Target, CTA2 subfamily 1 protein from Sebaldella (possibly one domain of it): MLENIKSKKITGKKIRTNNNKIDEIISLWKEVPTLGLSGDIYAVYYNYESDFNGDFDFLIGSENSALKDFADIKEGKYMIWTADSQDAVGSAWQKIWNTELDRAYESDFEVYSQDGSIKIFIGIK
Starting binder, a nanobody: QVKLEESGGGSVQAGGSLRLSCAASGHISSLSIMGWFRQVPGKEREGVARIFKLVSGTWYADSVRDRFTISQDNAKNTVYLQMNSLKLEDTAIYYCTLFPRVTSWEPSPDSVWGQGTQVTVSS

Predicted structure:
Amino acid sequence: MLENIKSKKITGKKIRTNNNKIDEIISLWKEVPTLGLSGDIYAVYYNYESDFNGDFDFLIGSENSALKDFADIKEGKYMIWTADSQDAVGSAWQKIWNTELDRAYESDFEVYSQDGSIKIFIGIK
Amino acid sequence: QVKLEESGGGSVQAGGSLRLSCAASGHISSLSIMGWFRQVPGKEREGVARIFKLVSGTWYADSVRDRFTISQDNAKNTVYLQMNSLKLEDTAIYYCTLFPRVTSWEPSPDSVWGQGTQVTVSS
Repeated sequence: MLENIKSKKITGKKIRTNNNKIDEIISLWKEVPTLGLSGDIYAVYYNYESDFNGDFDFLIGSENSALKDFADIKEGKYMIWTADSQDAVGSAWQKIWNTELDRAYESDFEVYSQDGSIKIFIGIK
Repeated sequence: QVKLEESGGGSVQAGGSLRLSCAASGHISSLSIMGWFRQVPGKEREGVARIFKLVSGTWYADSVRDRFTISQDNAKNTVYLQMNSLKLEDTAIYYCTLFPRVTSWEPSPDSVWGQGTQVTVSS
């Protein structure tokens, strides 16, 4: 599903990583209960070196945290996938990587809503 | 609403092992934390072990570290507590818990609790 998204600032904890270092992404997720986040949880991929094969910044945060690191979700067009479980998130990313999308590679993000729903937003040119 | 059902409690001699199970009914978010608290009569409940379901991240009280292992089976919506090298001081009522949100390793008012299962360790 395609939507226009307004810009948004997410504060949280950031690492620099890539898709071949999944253990670093998992390690940041394991810290989440200690971060003091509230409301919807955002996982943001940004500051891409190149495409999904390169390095990027990865931040986990919320709209209302007091943490110092931040990610600016860019205003623009996004293709949206909905997932109803953790396994569906992985499957959605596999589909995204195998789909011919005109990706912007500015900011991409996942929203883990308080109701348990998960959405993945992929920026499109 | 989620309901929690514990099983696996009982009596065992010191040095023995037990495995507790907690089956959850209803929808469980991947951002949930499930785990175990225990209570000795007359004392406050204390945390034992917890698992962050999304990534299987774990937390253990110092008193049980390296003796107890928490794990999960997502297909059965169940968490397990393997208790090895049991000591007399591990005697307590063990409660399964669910924190529906991942905002803290500590319980909150919206946390769900099981009915409890007795573990008794004898010499």

Residues are numbered sequentially along each chain, not by an antibody scheme. Structures and binding outcomes alike were calculated here; none was measured in an experiment.

The starting nanobody was modelled against a largely nonpolar patch. The target's helices supplied Trp29, Lys30, Val32, Pro33 and Gln86, and its strands supplied Ile41 and Tyr112. From the binder's first loop (CDR1), Ser30 lay against Gln86, Leu31 against Ile41 and Tyr112, and Ile33 against Pro33. From the second (CDR2), Phe52 covered Trp29 and Pro33, Leu54 covered Trp29 and Gln86, and Val55 met Trp29 and Lys30. Leu54 also made a hydrogen bond to Gln86 through its backbone. From the third (CDR3), Val102 sat on Val32 and Pro33, and Trp105 on Pro33.

Each mutant below was built on the baseline, meaning the best design up to that point. Before reading each outcome, try to guess it from the chemistry.

## Mutant 1: Lys53 to Pro, Thr103 to Gln

Lys53 in CDR2 made slight contact with the target's Gln86, and Thr103 in CDR3 lightly met Pro33, Leu37 and Ser38. It seemed that the Lys53 to Pro, Thr103 to Gln variant would bind the target less strongly than the baseline, which was kept. The model gave no reliable placement for either new side chain, so the contacts do not explain the predicted loss or divide it between the swaps.

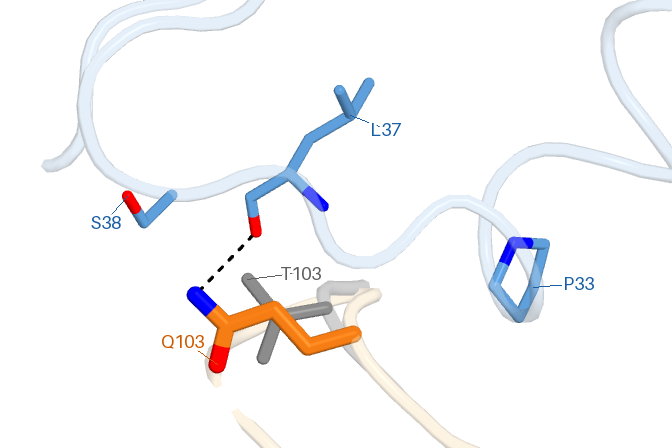
Close-up of Thr103 to Gln near target residues Pro33, Leu37 and Ser38, with the old side chain gray, the new one orange and the target's residues blue. The close-ups each come from a single predicted structure, whose polar contacts are dashed; only those that persist from model to model count as bonds in the text.

## Mutant 2: Ser30 to Arg, Phe52 to Gly, Leu54 to Phe

Ser30 rested on the target's Gln86, Phe52 on Trp29 and Pro33, and Leu54 on Trp29 and Gln86, with its backbone hydrogen bond to Gln86. For the three swaps together, the model expected binding to fall, and the baseline stayed. None of the new residues was placed with confidence. One likely contributor is Gly52, which has no side chain to cover Trp29 and Pro33, but the trial cannot separate the three.

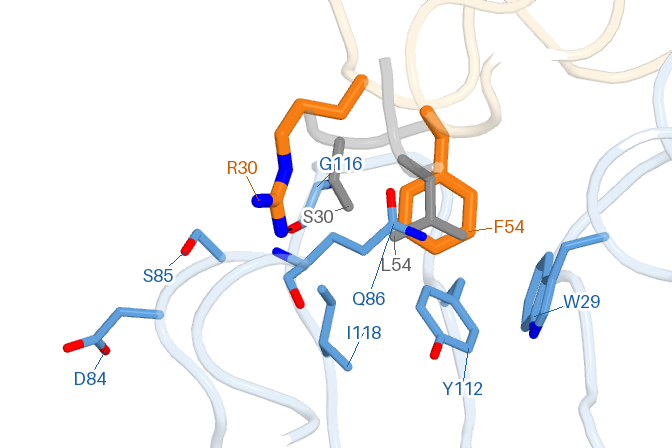
Close-up of Ser30 to Arg and Leu54 to Phe near target residues Trp29, Gln86, Tyr112, Gly116 and Ile118.

## Mutant 3: Phe52 to Ile, Val102 to Ile, Trp105 to Gln

Phe52 covered the target's Trp29 and Pro33, Val102 met Val32 and Pro33, and Trp105 lay on Pro33. With these swaps, the binder appeared in the model to bind the target less tightly, so the baseline was unchanged. The new contacts could not be read with confidence. Two aromatic side chains were lost at once, which may have cost nonpolar contact, though no single swap can be blamed.

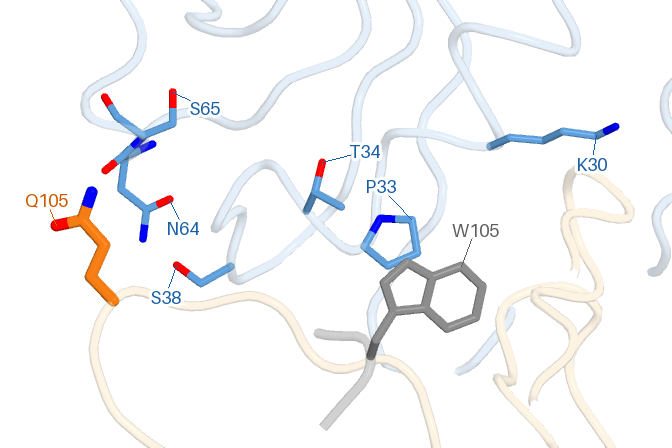
Close-up of Trp105 to Gln, laid onto the earlier design's pose, near target residues Lys30, Pro33 and Thr34.

## Mutant 4: Val102 to Ile, Ser104 to Val

Val102 sat against the target's Val32 and Pro33, while Ser104 made only slight contact with Pro33. Binding was evaluated computationally for Val102 to Ile with Ser104 to Val, which hurt predicted binding; the baseline stood. Neither new side chain had a trustworthy position. Both swaps add nonpolar bulk, so crowding is possible, but the contacts do not show it.

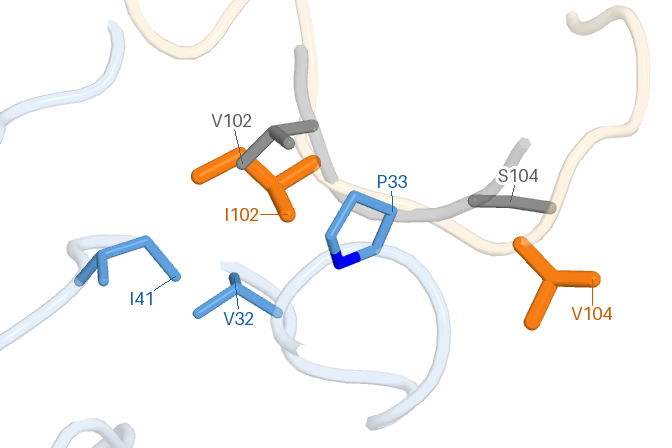
Close-up of Val102 to Ile and Ser104 to Val near target residues Val32, Pro33 and Ile41.

## Mutant 5: Phe52 to Asp

This single swap tested Phe52, which covered the target's Trp29 and Pro33. Put simply, Phe52 to Asp was predicted to make this binder stick to the target less tightly, and the baseline was retained. Asp52 was not confidently placed. The likely reason is that a small, charged side chain is a poor replacement for an aromatic one against Trp and Pro.

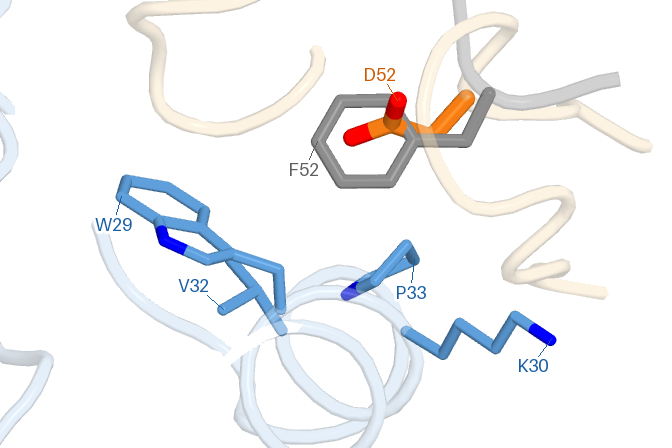
Close-up of Phe52 to Asp near target residues Trp29, Lys30, Val32 and Pro33.

## Mutant 6: Leu31 to Tyr

Leu31 in CDR1 packed against the target's Ile41 and Tyr112. It seemed that the Leu31 to Tyr variant would bind the target less strongly than the baseline, which therefore stayed. The model offered no dependable position for Tyr31. Tyr is larger and more polar than Leu, so it may have suited this nonpolar spot less well.

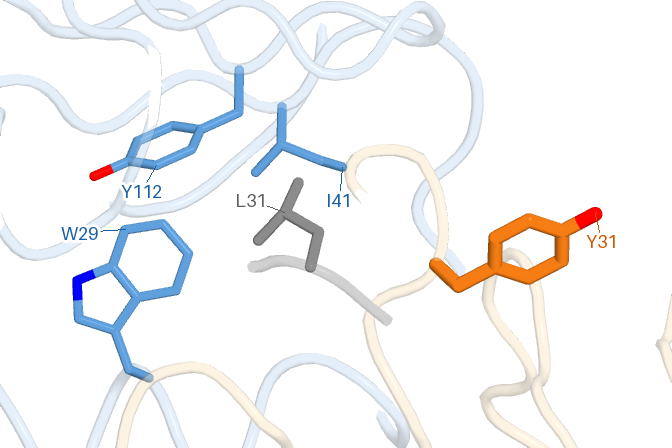
Close-up of Leu31 to Tyr, laid onto the earlier design's pose, near target residues Trp29, Ile41 and Tyr112.

## Mutant 7: Ser30 to Pro, Leu54 to Phe

Ser30 rested on the target's Gln86. Leu54 met Trp29 and Gln86 and held Gln86 with a backbone hydrogen bond. For Ser30 to Pro with Leu54 to Phe, the model expected binding to rise by a large margin, and both swaps entered the baseline. Pro30 now lay on Gly116 and Ile118. Phe54 kept the earlier contacts, including the hydrogen bond, and added Tyr112. The wider nonpolar contact probably helped, but the two swaps were not separated.

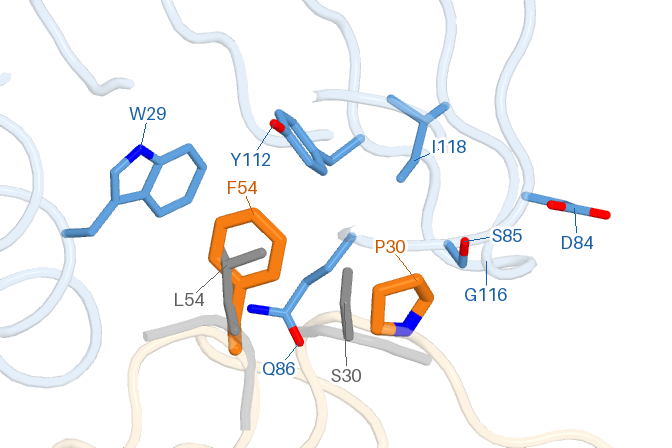
Close-up of Ser30 to Pro and Leu54 to Phe near target residues Trp29, Gln86, Tyr112, Gly116 and Ile118.

## Mutant 8: Leu31 to Phe, Phe54 to Tyr

In the new baseline, Leu31 touched the target's Trp29 as well as Ile41 and Tyr112. Phe54 packed on Trp29, Gln86 and Tyr112, with its backbone bonded to Gln86. With both swaps, the binder appeared in the model to bind the target far less tightly, and the baseline held. Neither new side chain was confidently placed. Both swaps add size where the binder meets Trp29 and Tyr112, so crowding is one possibility; the pair leaves the responsible swap unknown.

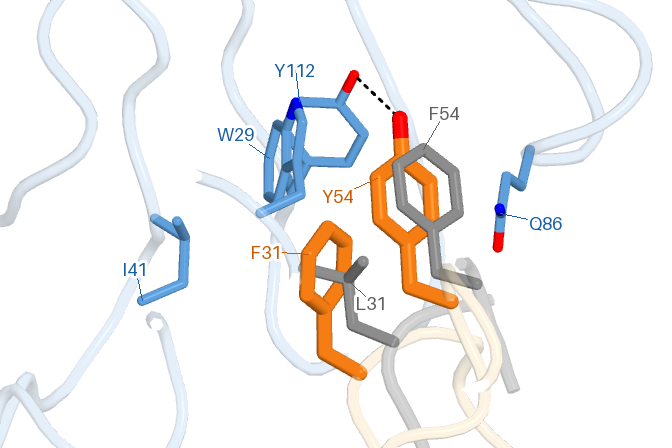
Close-up of Leu31 to Phe and Phe54 to Tyr near target residues Trp29, Ile41, Gln86 and Tyr112.

## Mutant 9: Phe52 to Leu, Gly57 to Tyr, Phe99 to Asp

Phe52 covered the target's Trp29 and Pro33, Gly57 lightly touched Lys30, and Phe99 in CDR3 had no lasting target contact. Binding was evaluated computationally for the three swaps, which hurt predicted binding; the baseline stayed. Tyr57 gained packing on Lys30, but Leu52 kept only Pro33, and Asp99 still had no steady contact. Losing the aromatic contact with Trp29 may have outweighed the gain at Lys30.

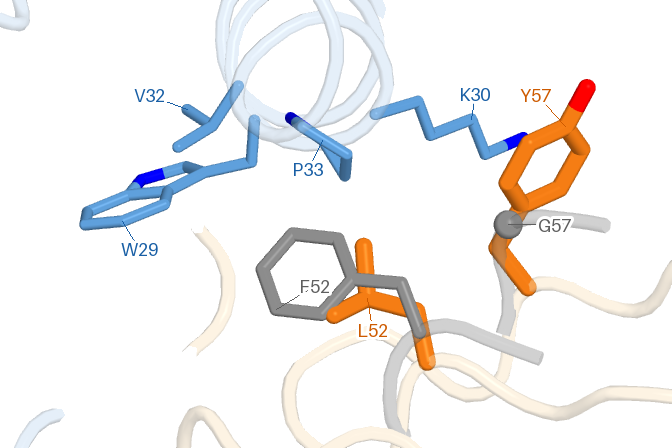
Close-up of Phe52 to Leu and Gly57 to Tyr near target residues Trp29, Lys30, Val32 and Pro33.

## Mutant 10: Val55 to Asn, Thr103 to Leu

Val55 in CDR2 packed on the target's Ile26, Trp29 and Lys30, and Thr103 packed on Leu37. Put simply, this pair was predicted to make the binder stick to the target far less tightly, so neither swap was kept. The model was unsure of both new side chains. Asn55 places a polar group where Val had met Ile26 and Trp29, a plausible cost, though Leu103 may have contributed too.

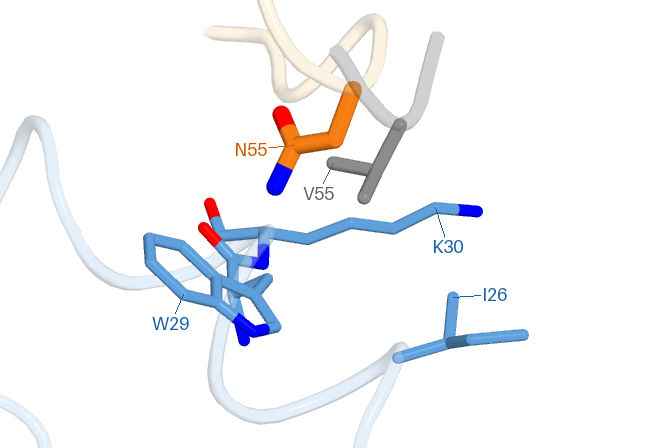
Close-up of Val55 to Asn near target residues Ile26, Trp29 and Lys30.

## Mutant 11: Phe52 to Leu, Arg101 to Thr

Phe52 covered the target's Trp29 and Pro33, while Arg101 in CDR3 only grazed Gln114. It seemed that the Phe52 to Leu, Arg101 to Thr variant would bind the target less strongly than the baseline, which remained in place. Leu52 again kept Pro33 and lost Trp29; Thr101 grazed Gln114 much as Arg had. The smaller, non-aromatic Leu is the likelier cause, but the swaps came together.

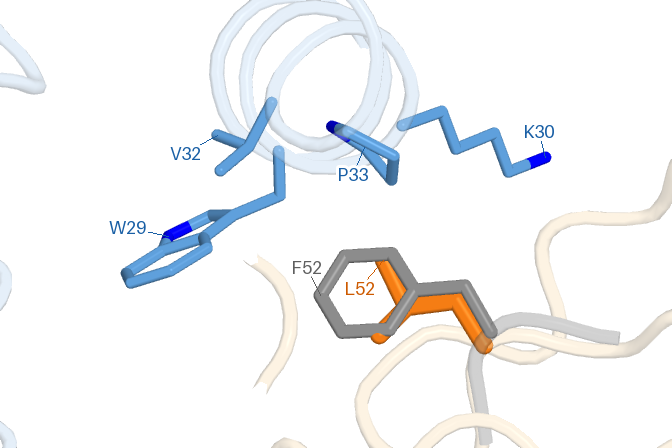
Close-up of Phe52 to Leu near target residues Trp29, Lys30, Val32 and Pro33.

## Mutant 12: Leu31 to Tyr, Phe54 to Leu, Thr103 to Ser

Leu31 met the target's Trp29, Ile41 and Tyr112. Phe54 met Trp29, Gln86 and Tyr112, with a backbone hydrogen bond to Gln86, and Thr103 packed on Leu37. For these three swaps, the model expected binding to fall by a large margin, and the baseline was untouched. No new contact could be assigned with confidence. Tyr31 had also fared worse alone in an earlier baseline, so it may have contributed, but the shares remain unknown.

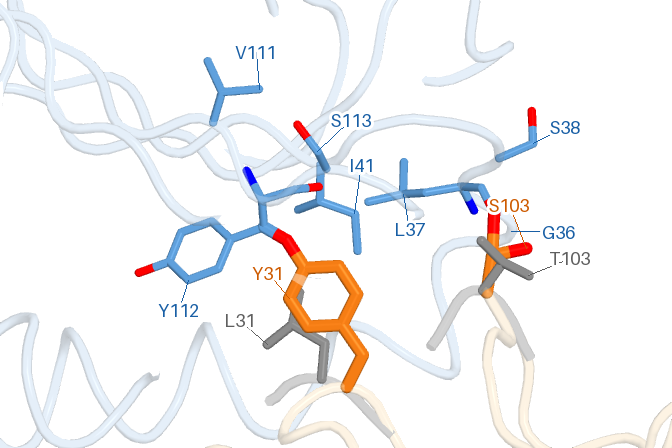
Close-up of Leu31 to Tyr and Thr103 to Ser near target residues Leu37, Ile41 and Tyr112.

## Mutant 13: Gly57 to Ala, Thr103 to Ser

Gly57 in CDR2 made slight contact with the target's Lys30, and Thr103 in CDR3 packed on Leu37. With both swaps, the binder appeared in the model to bind the target more tightly, and both joined the baseline. Ala57 now packed on Lys30, whereas Ser103 made only light contact with Pro33, Gly36 and Leu37. The small methyl group of Ala may have helped, but the pair does not show which swap mattered.

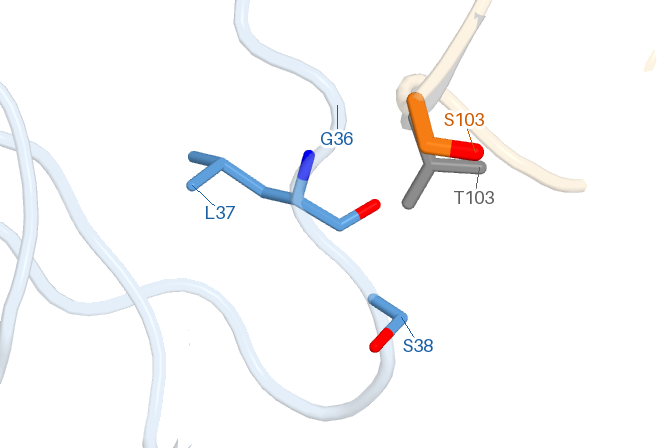
Close-up of Thr103 to Ser near target residues Gly36, Leu37 and Ser38.

## Mutant 14: Phe54 to Tyr

Phe54 packed on the target's Trp29, Gln86 and Tyr112, and its backbone was hydrogen-bonded to Gln86. Binding was evaluated computationally for Phe54 to Tyr alone, which helped predicted binding, so Tyr54 entered the baseline. It kept all three packing contacts and formed a hydrogen bond to Tyr112, while the backbone bond to Gln86 was no longer seen. Tyr keeps the aromatic ring and adds a polar hydroxyl, which may account for the gain.

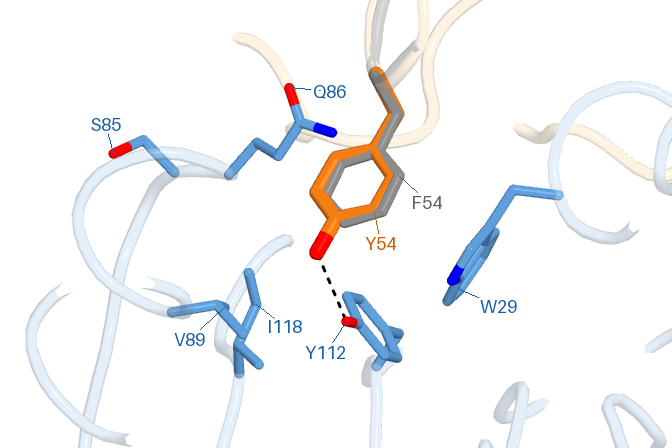
Close-up of Phe54 to Tyr near target residues Trp29, Gln86, Tyr112 and Ile118.

## Mutant 15: Ser29 to Gln, Pro30 to His, Tyr54 to Asn

Ser29 in CDR1 lightly touched the target's Gly116, and Pro30 lay on Gly116 and Ile118. Tyr54 packed on Trp29, Gln86 and Tyr112 and was hydrogen-bonded to Tyr112. Put simply, the three swaps were predicted to make this binder stick to the target far less tightly, and the baseline stayed. None of the replacements had a reliable position. Asn54 lacks an aromatic ring for Trp29 and Tyr112, a likely part of the loss, though not one the trial isolates.

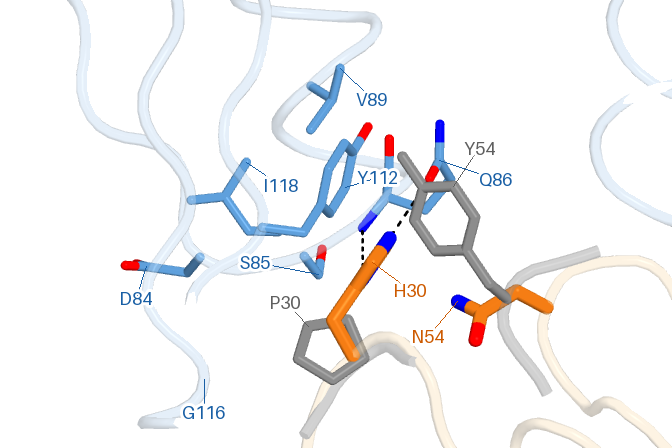
Close-up of Pro30 to His and Tyr54 to Asn near target residues Gln86, Tyr112, Gly116 and Ile118.

## Mutant 16: Phe52 to Thr, Ala57 to Asp

Phe52 covered the target's Trp29 and Pro33, and Ala57 packed on Lys30. It seemed that the Phe52 to Thr, Ala57 to Asp variant would bind the target far less strongly than the baseline, which was kept. Neither new side chain was placed with confidence. An acid near Lys30 might look attractive on charge alone, yet no such benefit appeared. Thr52, smaller and without a ring, may have cost contact, but the effects cannot be separated.

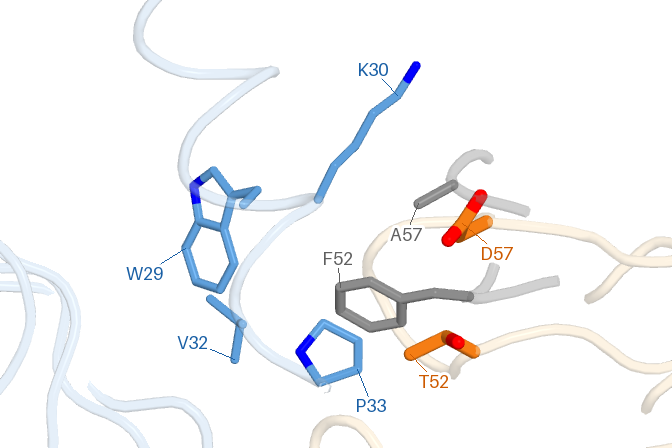
Close-up of Phe52 to Thr and Ala57 to Asp near target residues Trp29, Lys30, Val32 and Pro33.

## Mutant 17: Val55 to Ile

Val55 packed on the target's Ile26, Trp29 and Lys30. For Val55 to Ile, the model expected binding to fall by a large margin, and the baseline stood. Ile55 kept Trp29 and Lys30 but lost Ile26. Elsewhere, the binder's Ser104 gained a backbone-to-backbone hydrogen bond with Pro33, which did not rescue the mutant. The extra bulk of Ile may fit poorly here, although the contacts explain only part of so large a drop.

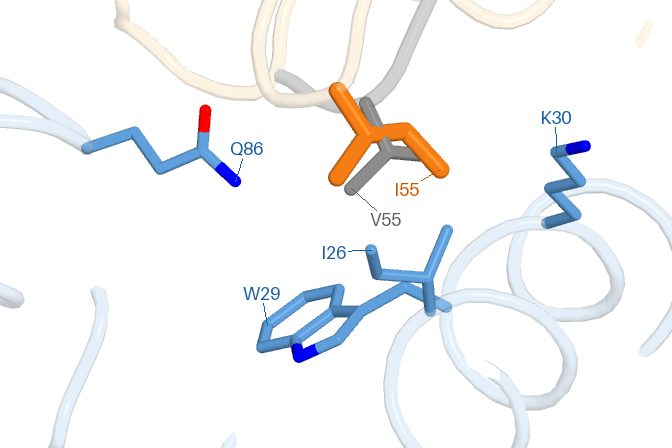
Close-up of Val55 to Ile near target residues Ile26, Trp29, Lys30 and Gln86.

## Mutant 18: Tyr54 to Phe, Phe99 to Asn, Ser111 to Ala

Tyr54 packed on the target's Trp29, Gln86 and Tyr112 and was hydrogen-bonded to Tyr112. Phe99 and Ser111, both in CDR3, had no lasting target contact. With the three swaps, the binder appeared in the model to bind the target more tightly, and all three entered the baseline. Phe54 kept the packing, gave up the bond to Tyr112 and regained the backbone bond to Gln86. Asn99 and Ala111 still made no steady contact, so the contacts do not reveal the source of the gain.

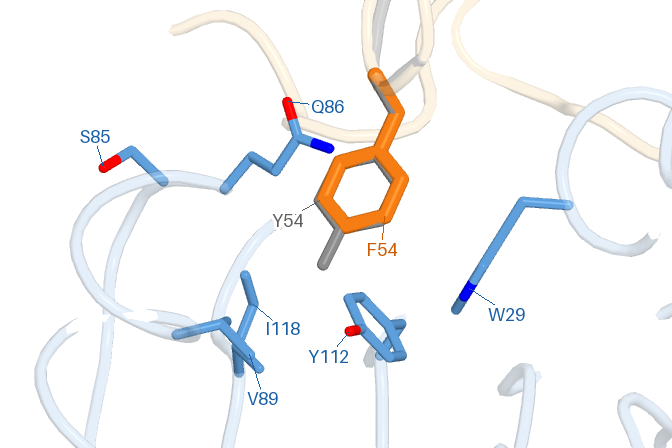
Close-up of Tyr54 to Phe near target residues Trp29, Gln86, Tyr112 and Ile118.

## The final design

Mutant 18 was the overall best, predicted to bind far more strongly than the starting nanobody. It carried Pro30, Phe54, Ala57, Asn99, Ser103 and Ala111.

Final binder: QVKLEESGGGSVQAGGSLRLSCAASGHISPLSIMGWFRQVPGKEREGVARIFKFVSATWYADSVRDRFTISQDNAKNTVYLQMNSLKLEDTAIYYCTLNPRVSSWEPSPDAVWGQGTQVTVSS

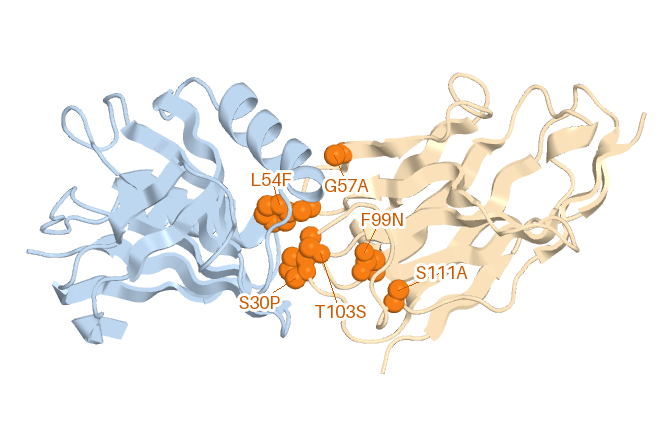
The whole final complex, with the target pale blue, the binder pale orange, and the side chains that differ from the start shown as orange spheres.

## What this target wants from a binder

The predictions favored a mostly nonpolar surface built around the target's Trp29, Pro33 and Tyr112. At binder position 52, they favored Phe: Asp fared worse alone, and Gly, Ile, Leu and Thr all fared worse in company. At 54, they favored an aromatic residue. Tyr beat Phe in the one direct comparison, but Phe returned in the final winning trio, so the choice between them remains open.

Positions 31 and 55 appeared sensitive to size. Leu31 was favored over Tyr, and Phe fared no better when paired with another swap. Val55 was strongly favored over Ile, and a mutant carrying Asn55 also fell far. Small, nonpolar residues looked suitable at 30 and 57, where Pro and Ala arrived in winning pairs, though neither was tested alone.

In CDR3, keeping Val102 and Trp105 was the safer reading, since their replacements appeared only in weaker mutants with other swaps. Ser103 was tolerated in a winning pair, while Asn99 and Ala111 have no contact-based explanation. His27, whose side chain bonded to the backbone of the target's Asp115 in the final model, and Ile33, which packed on Pro33, were never varied.

Overall, the predictions advise keeping aromatic side chains at 52 and 54, avoiding added bulk at 31 and 55, and not counting on an acid at 57 to exploit Lys30.